# Redesigning a minibinder against a C2 domain-containing protein

The target was a C2 domain-containing protein from Pentapetalae.

Target sequence: MGSKFGQVKVIVVQGRRLVIRDFKSSDPYVILKLGNQTAKTKVINSCLNPVWNEEFHFSISEHAQVLKLQVFDKDHFKADDKMGNAHLSLQPLVASARLRKILGVTAEGTTLRKVIPESDNCLAADSSINWVNGEVVQDVWLRLCDVDSGDIELKIILIDLPSAAPSK

Starting binder: SEEERRLRKKIKKLKRMIRRLKKAMRELENSPERNTKRGKELMAEYEEHLEFFERQLEETERKLKEAQ

Backbone model:
Amino acid sequence: MGSKFGQVKVIVVQGRRLVIRDFKSSDPYVILKLGNQTAKTKVINSCLNPVWNEEFHFSISEHAQVLKLQVFDKDHFKADDKMGNAHLSLQPLVASARLRKILGVTAEGTTLRKVIPESDNCLAADSSINWVNGEVVQDVWLRLCDVDSGDIELKIILIDLPSAAPSK
Amino acid sequence: SEEERRLRKKIKKLKRMIRRLKKAMRELENSPERNTKRGKELMAEYEEHLEFFERQLEETERKLKEAQ
């Protein structure tokens, strides 16, 4: 639906301490999913601490959505191996953008919300949502599930807020 | 001191944000929209942010007392 959808920019910054297979390194890449939208990073050869710094744009709806993330090891001869997964609710980011409008203009670097690690999320550390350079930005570290180790750093920027006001 | 001035400035800013947020919450509560699914979700969002800002204010006030 045309102008009803908002937009987010997701930067897949880096991975840390990704799982090792034998004594070999891994060739990691990340798949992001939001609803029916899918994005895939480049493969970083032979690296357990890859730096991608890749930027992807997703449309978001007025309903809170969950960003899903999967990490794979590229295998040239067989199916790629799973290196863990995680998820992130985008509701706090969208709520913070609404709050910024209500509070008016906030000073550069103001923290609008902090989301903490809990049993029902994949956060590896406190995740702050800040007003930076005229944008609402969330800094995220996710702990990968279904594996012994691995963290992924994301930076998420709300570009356009979904157009649904509660009264309409 | 420089720290005290910074903390007082932060406290003033936090109090302003809390007042504005409480005003928005009262307006929503007094609106027919309060009983809709979206109105209830929005109130929950406001409550979460209010709790965050009030905690930040309390911590900042504590630091100011320690710096005095």

All structures and binding outcomes here were computed from modelled interfaces, not measured.

## Step 1: R20Q/E45P

In the binder's first helix, R20 lay against target L103 and hydrogen-bonded to its backbone. In the second, E45 touched target A95, hydrogen-bonded to Q91 and formed a salt bridge with R98.

Predicted binding was reduced. Q20 only grazed L103, and P45 kept just the A95 contact, although binder H49 gained a hydrogen bond to the target's L112 backbone. Lost polar contacts or proline's strain on a helix could be responsible.

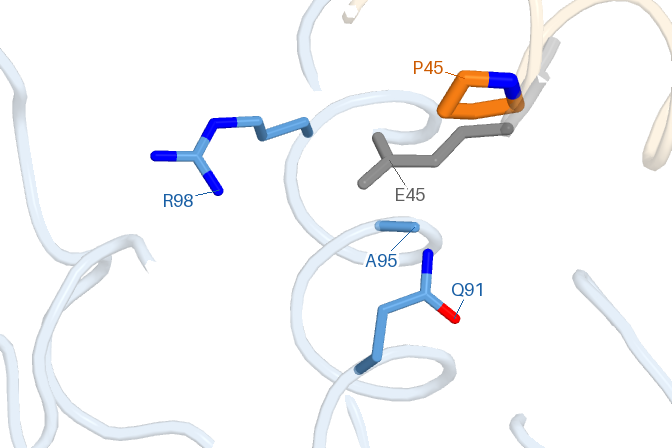
E45P with target Q91, A95 and R98, showing the old side chain in gray, the new in orange and target residues in blue. In every panel, a dashed line is a polar contact in that particular model; the text goes by what most predictions agree on, which may be fewer bonds.

## Step 2: E45L/F52L

Back on the starting design, leucines replaced E45 and the second helix's F52, whose ring covered target T111, L112, R113 and K114.

The variant was predicted to bind far worse and could not be placed reliably on the target. Losing either the polar group or the broad ring may have mattered.

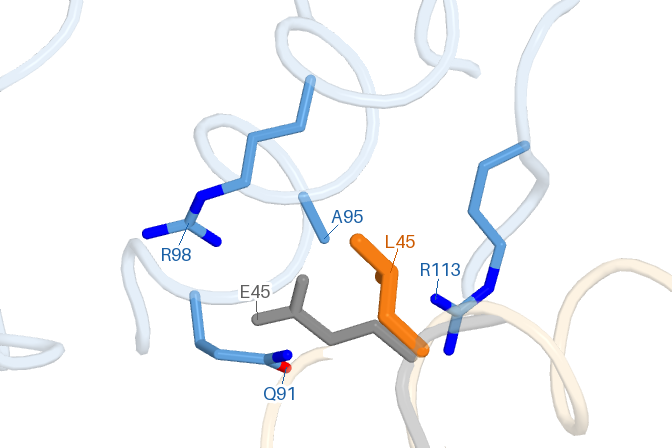
E45L overlaid on the baseline pose, with target Q91, A95, R98 and R113.

## Step 3: E45K/F52Y

This pair reversed the charge of E45, the partner of target R98, and added a hydroxyl to F52, beside the target's strand.

It was predicted to be severely damaging, leaving the binding geometry uncertain. Lysine might be repelled by target R98 and R113, but the tyrosine could also have contributed.

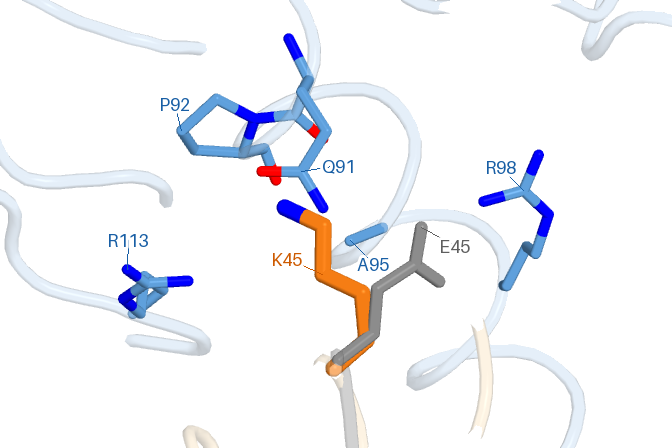
E45K overlaid on the baseline pose, with target Q91, P92, A95, R98 and R113.

## Step 4: E48L

E48, on the binder's second helix, rested against target R113 and formed a salt bridge with it.

Leucine was predicted to be tolerated, and the baseline stayed as it was. L48 only brushed R113, while binder R38 came near the similarly charged target R98. The salt bridge was apparently dispensable.

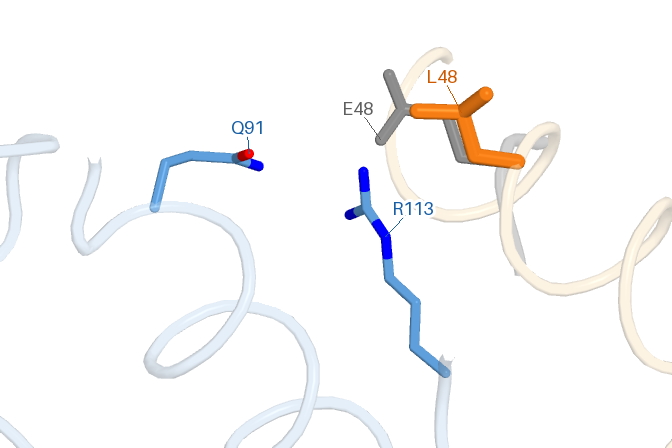
E48L with target Q91 and R113.

## Step 5: F53N

Asparagine replaced the second helix's F53, which nestled among target L99, L103 and L112.

Predicted binding fell sharply, and no dependable arrangement emerged. A small polar amide was probably a poor substitute for a ring on this hydrophobic patch.

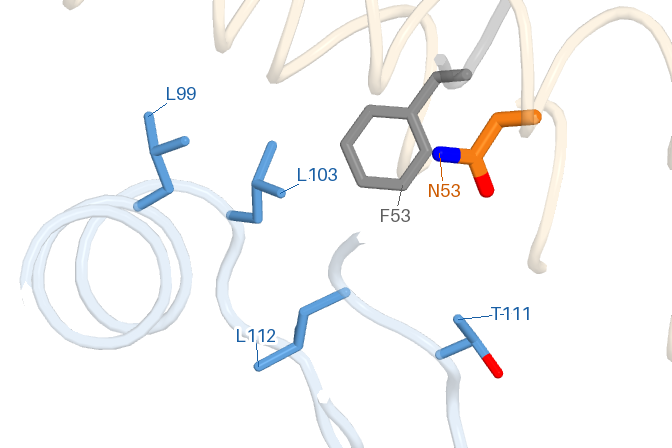
F53N with target L99, L103, T111 and L112.

## Step 6: E45Q/E48L

Here the binder's E45 and E48, paired respectively with target R98 and R113, both became neutral.

The design was predicted to bind far better and became the baseline. Q45 touched target Q91 and A95, trading its earlier polar bonds for a hydrogen bond to R113, which L48 also leaned against. On the first helix, K13, M17 and A24 gained contacts with target A107, T110 and I102 respectively, while binder L21 eased away from target L99.

Since E48L alone had made little difference, E45Q appeared decisive, though it may have needed the leucine. Unlike glutamate, glutamine can both donate and accept hydrogen bonds, which perhaps helped the helices settle differently.

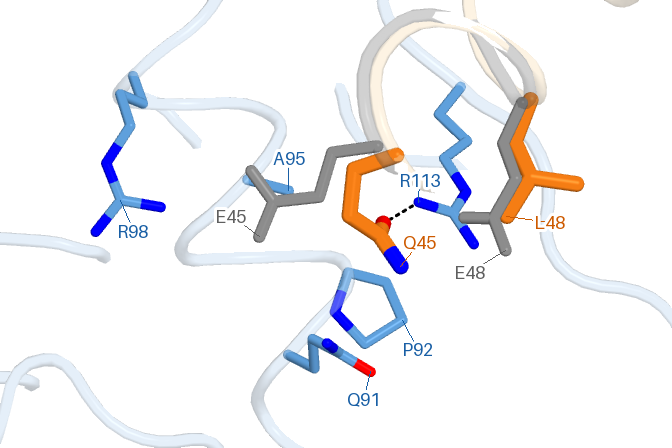
E45Q/E48L with target Q91, P92, A95, R98 and R113.

## Step 7: L42M/F52Y

Both changes fell on the new baseline's second helix, where L42 skimmed target R98 and F52 spanned T111 through K114.

Predicted binding was greatly reduced. M42 found no consistent partner, while Y52 kept the ring's contacts. Binder L21 and Y46 engaged target L99, but contacts from K13, M17 and Y46 to target A107, T110 and I102 disappeared. Either change might have shifted the binder.

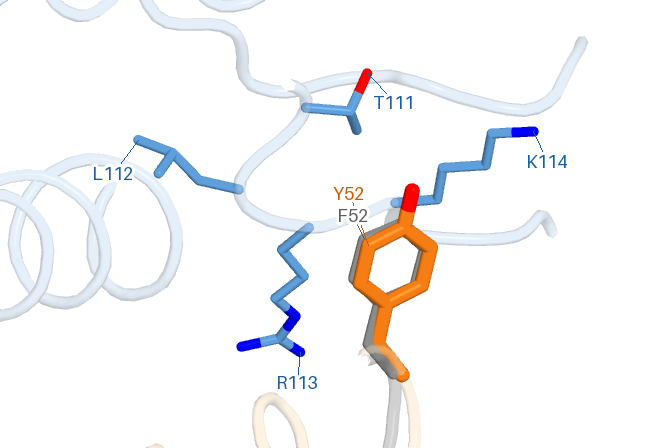
F52Y with target T111, L112, R113 and K114.

## Step 8: L21G

Glycine replaced the first helix's L21, by now only lightly in contact with target L99.

The change was predicted to be highly damaging, with no trustworthy placement. So slight a contact hardly explains this. Glycine may instead have loosened the helix or left a gap in the binder's core.

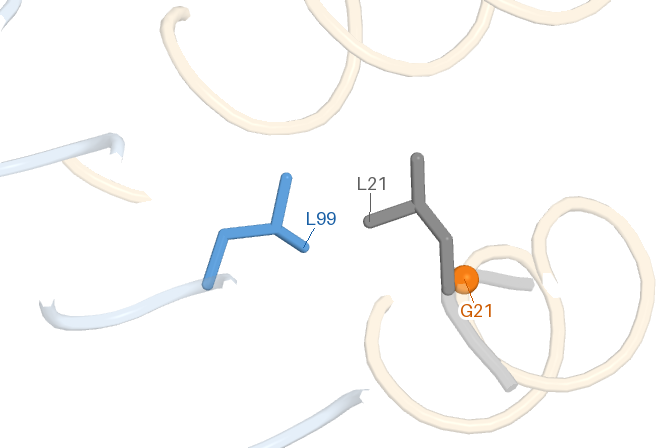
L21G overlaid on the baseline pose, with target L99.

## Step 9: E41D/Q45F

On the second helix, E41 hydrogen-bonded to target Q91, while Q45 met Q91, A95 and R113.

Together, the replacements were predicted to bind far worse, and the complex was poorly defined. A bulky ring lacking glutamine's hydrogen bonding was a plausible cause, though this step could not separate the changes.

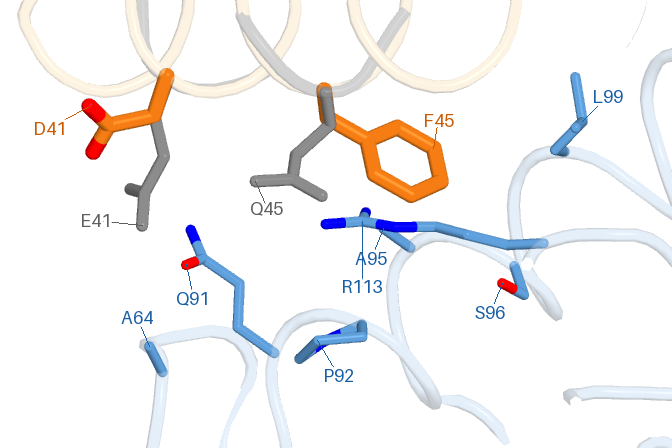
E41D/Q45F overlaid on the baseline pose, with target A64, Q91, P92, A95, S96, L99 and R113.

## Step 10: L48Y

Binder L48, lying along target R113, became tyrosine.

Predicted binding dropped steeply. Y48 kept that contact and added a hydrogen bond to the target's K114 backbone, but binder Q45 lost touch with target Q91. The larger ring may have disturbed its neighbor, outweighing the new bond.

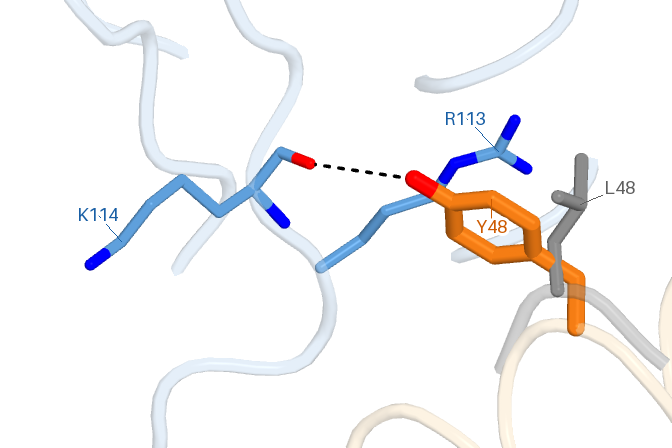
L48Y with target R113 and K114.

## Step 11: M17L

The first helix's M17 reached both target L103 and T110.

With leucine there, the design was predicted to bind worse. L17 retained only L103, and binder A24 parted from target I102. Methionine's longer, flexible chain probably spanned this surface better.

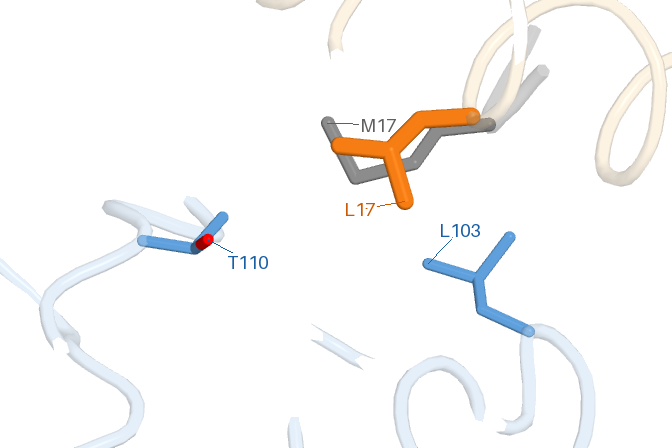
M17L with target L103 and T110.

## Step 12: R38Y

R38, on the second helix, formed a salt bridge with target E62 while sitting near the target's positive R98.

Tyrosine was predicted to be very damaging. It made only glancing contact with either residue. Binder M17 and Y46 picked up target V105 and L99 respectively, and binder A24 lost I102. The salt bridge was likely worth more than any relief from repulsion.

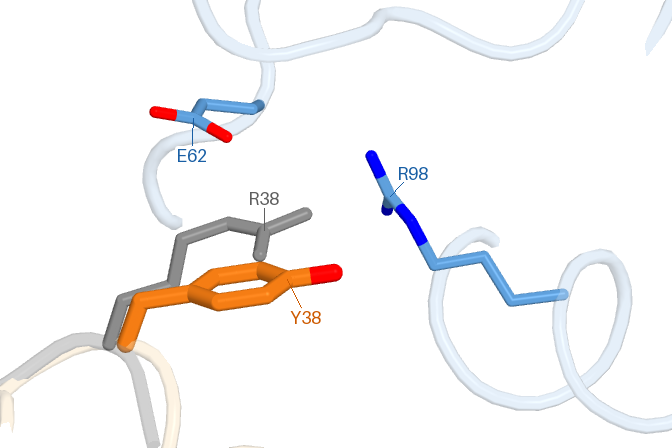
R38Y with target E62 and R98.

## Step 13: A24S/R38K

Serine replaced binder A24, which touched target I102, and lysine replaced R38, the partner of target E62.

Predicted binding was much reduced. S24 scarcely reached I102, and K38 held no lasting contact. Positive charge alone may not replace arginine's reach and forked tip, although the serine could share the blame.

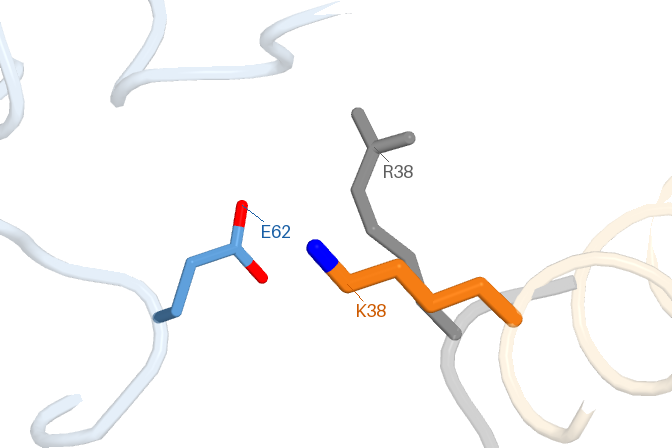
R38K with target E62.

## Step 14: R20I

In the baseline, the first helix's R20 rested on target L103, without its original hydrogen bond.

Isoleucine was predicted to be advantageous and was carried forward. I20 contacted both target I102 and L103, while binder A24 gave up I102. A branched hydrocarbon probably suited these nonpolar neighbors better than a charged chain.

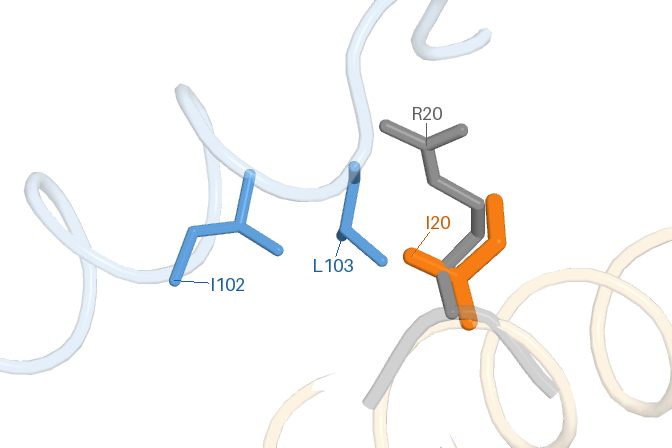
R20I with target I102 and L103.

## Step 15: E41D

This change shortened binder E41, which hydrogen-bonded to target Q91.

Predicted binding was essentially unchanged, and the baseline kept glutamate. D41 had no persistent target partner, suggesting that the bond mattered little and that Q45F was the likelier problem in step 9.

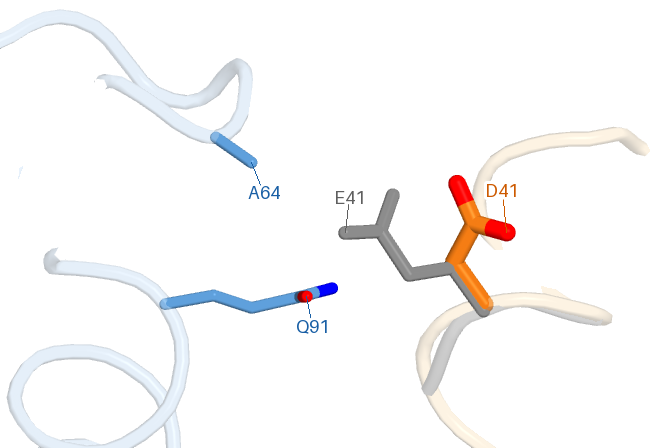
E41D with target A64 and Q91.

## Step 16: R16V/L48F

The first helix's R16 hydrogen-bonded to the target backbone at L103 and V105, and binder L48 lay against target R113.

The double change was predicted to bind worse. V16 fell out of regular contact, while F48 stayed on R113. Valine's side chain cannot hydrogen-bond, but a ring at position 48 might also have been costly.

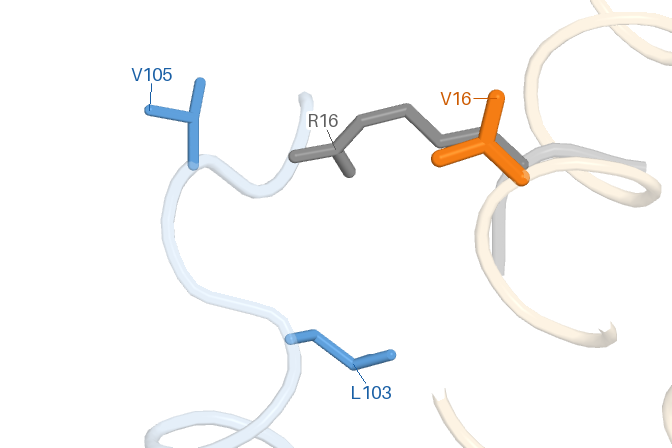
R16V with target L103 and V105.

## Step 17: F52W

Tryptophan enlarged the ring of binder F52, which covered target T111 through K114.

It was predicted to be damaging. W52 gained a hydrogen bond to the T111 backbone but lost L112, and binder E41 lost its bond to target Q91. The bigger ring seemingly fitted the strand less well.

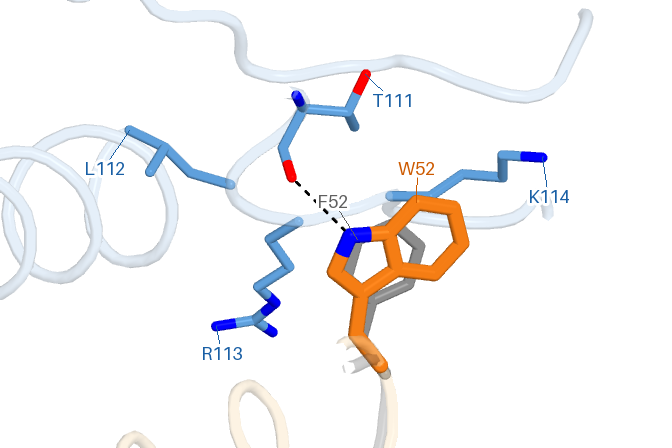
F52W with target T111, L112, R113 and K114.

## Step 18: I20E/F52Y

Glutamate replaced binder I20, against target I102 and L103, and tyrosine replaced F52, over the target's strand.

Predicted binding was far weaker, with no reliable orientation. A charge beside nonpolar residues was plausibly unfavorable, but F52Y, never tested alone, also remained suspect.

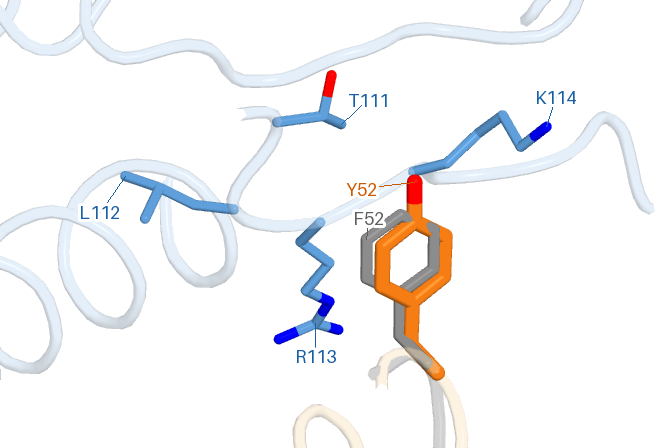
F52Y overlaid on the baseline pose, with target T111, L112, R113 and K114.

## The final design: R20I/E45Q/L48 from E48L

The best design carried R20I/E45Q/E48L. Its interface was modelled with confidence, and it was predicted to bind far better than the start.

Final binder: SEEERRLRKKIKKLKRMIRILKKAMRELENSPERNTKRGKELMAQYELHLEFFERQLEETERKLKEAQ

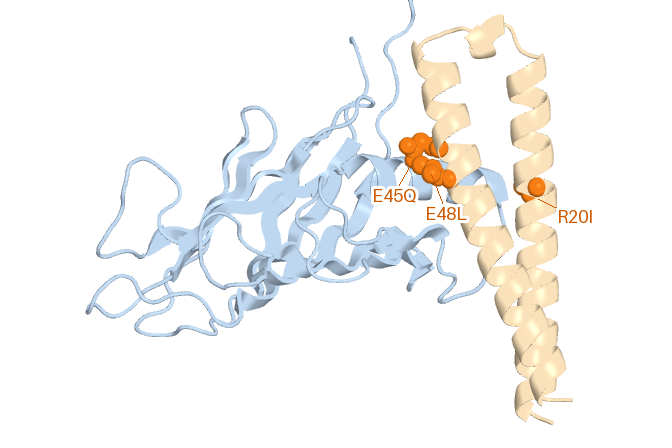
The final complex, with the target pale blue, the binder pale orange and the R20I/E45Q/E48L side chains as orange spheres.

## What this target wants from a binder

The predictions favored hydrophobic cover for target L99, I102, L103 and L112, including flexible M17, branched I20 and the plain rings of F52 and F53 on the binder. Binder Y46 and H49 also lined this patch but were never varied.

Near target Q91 and R113, they favored neutral, polar Q45 together with L48. At the edges, they favored keeping binder R38 for target E62, and possibly R16 for the target backbone, whereas E41 tolerated shortening.

They argued against glycine at binder position 21, asparagine at 53, leucine at 17, tyrosine at 38 or 48, and a larger ring at 52. Proline, leucine, lysine and phenylalanine at 45 also fared poorly, though only in paired changes. An added hydrogen bond did not improve predicted binding when existing contacts were lost along with it.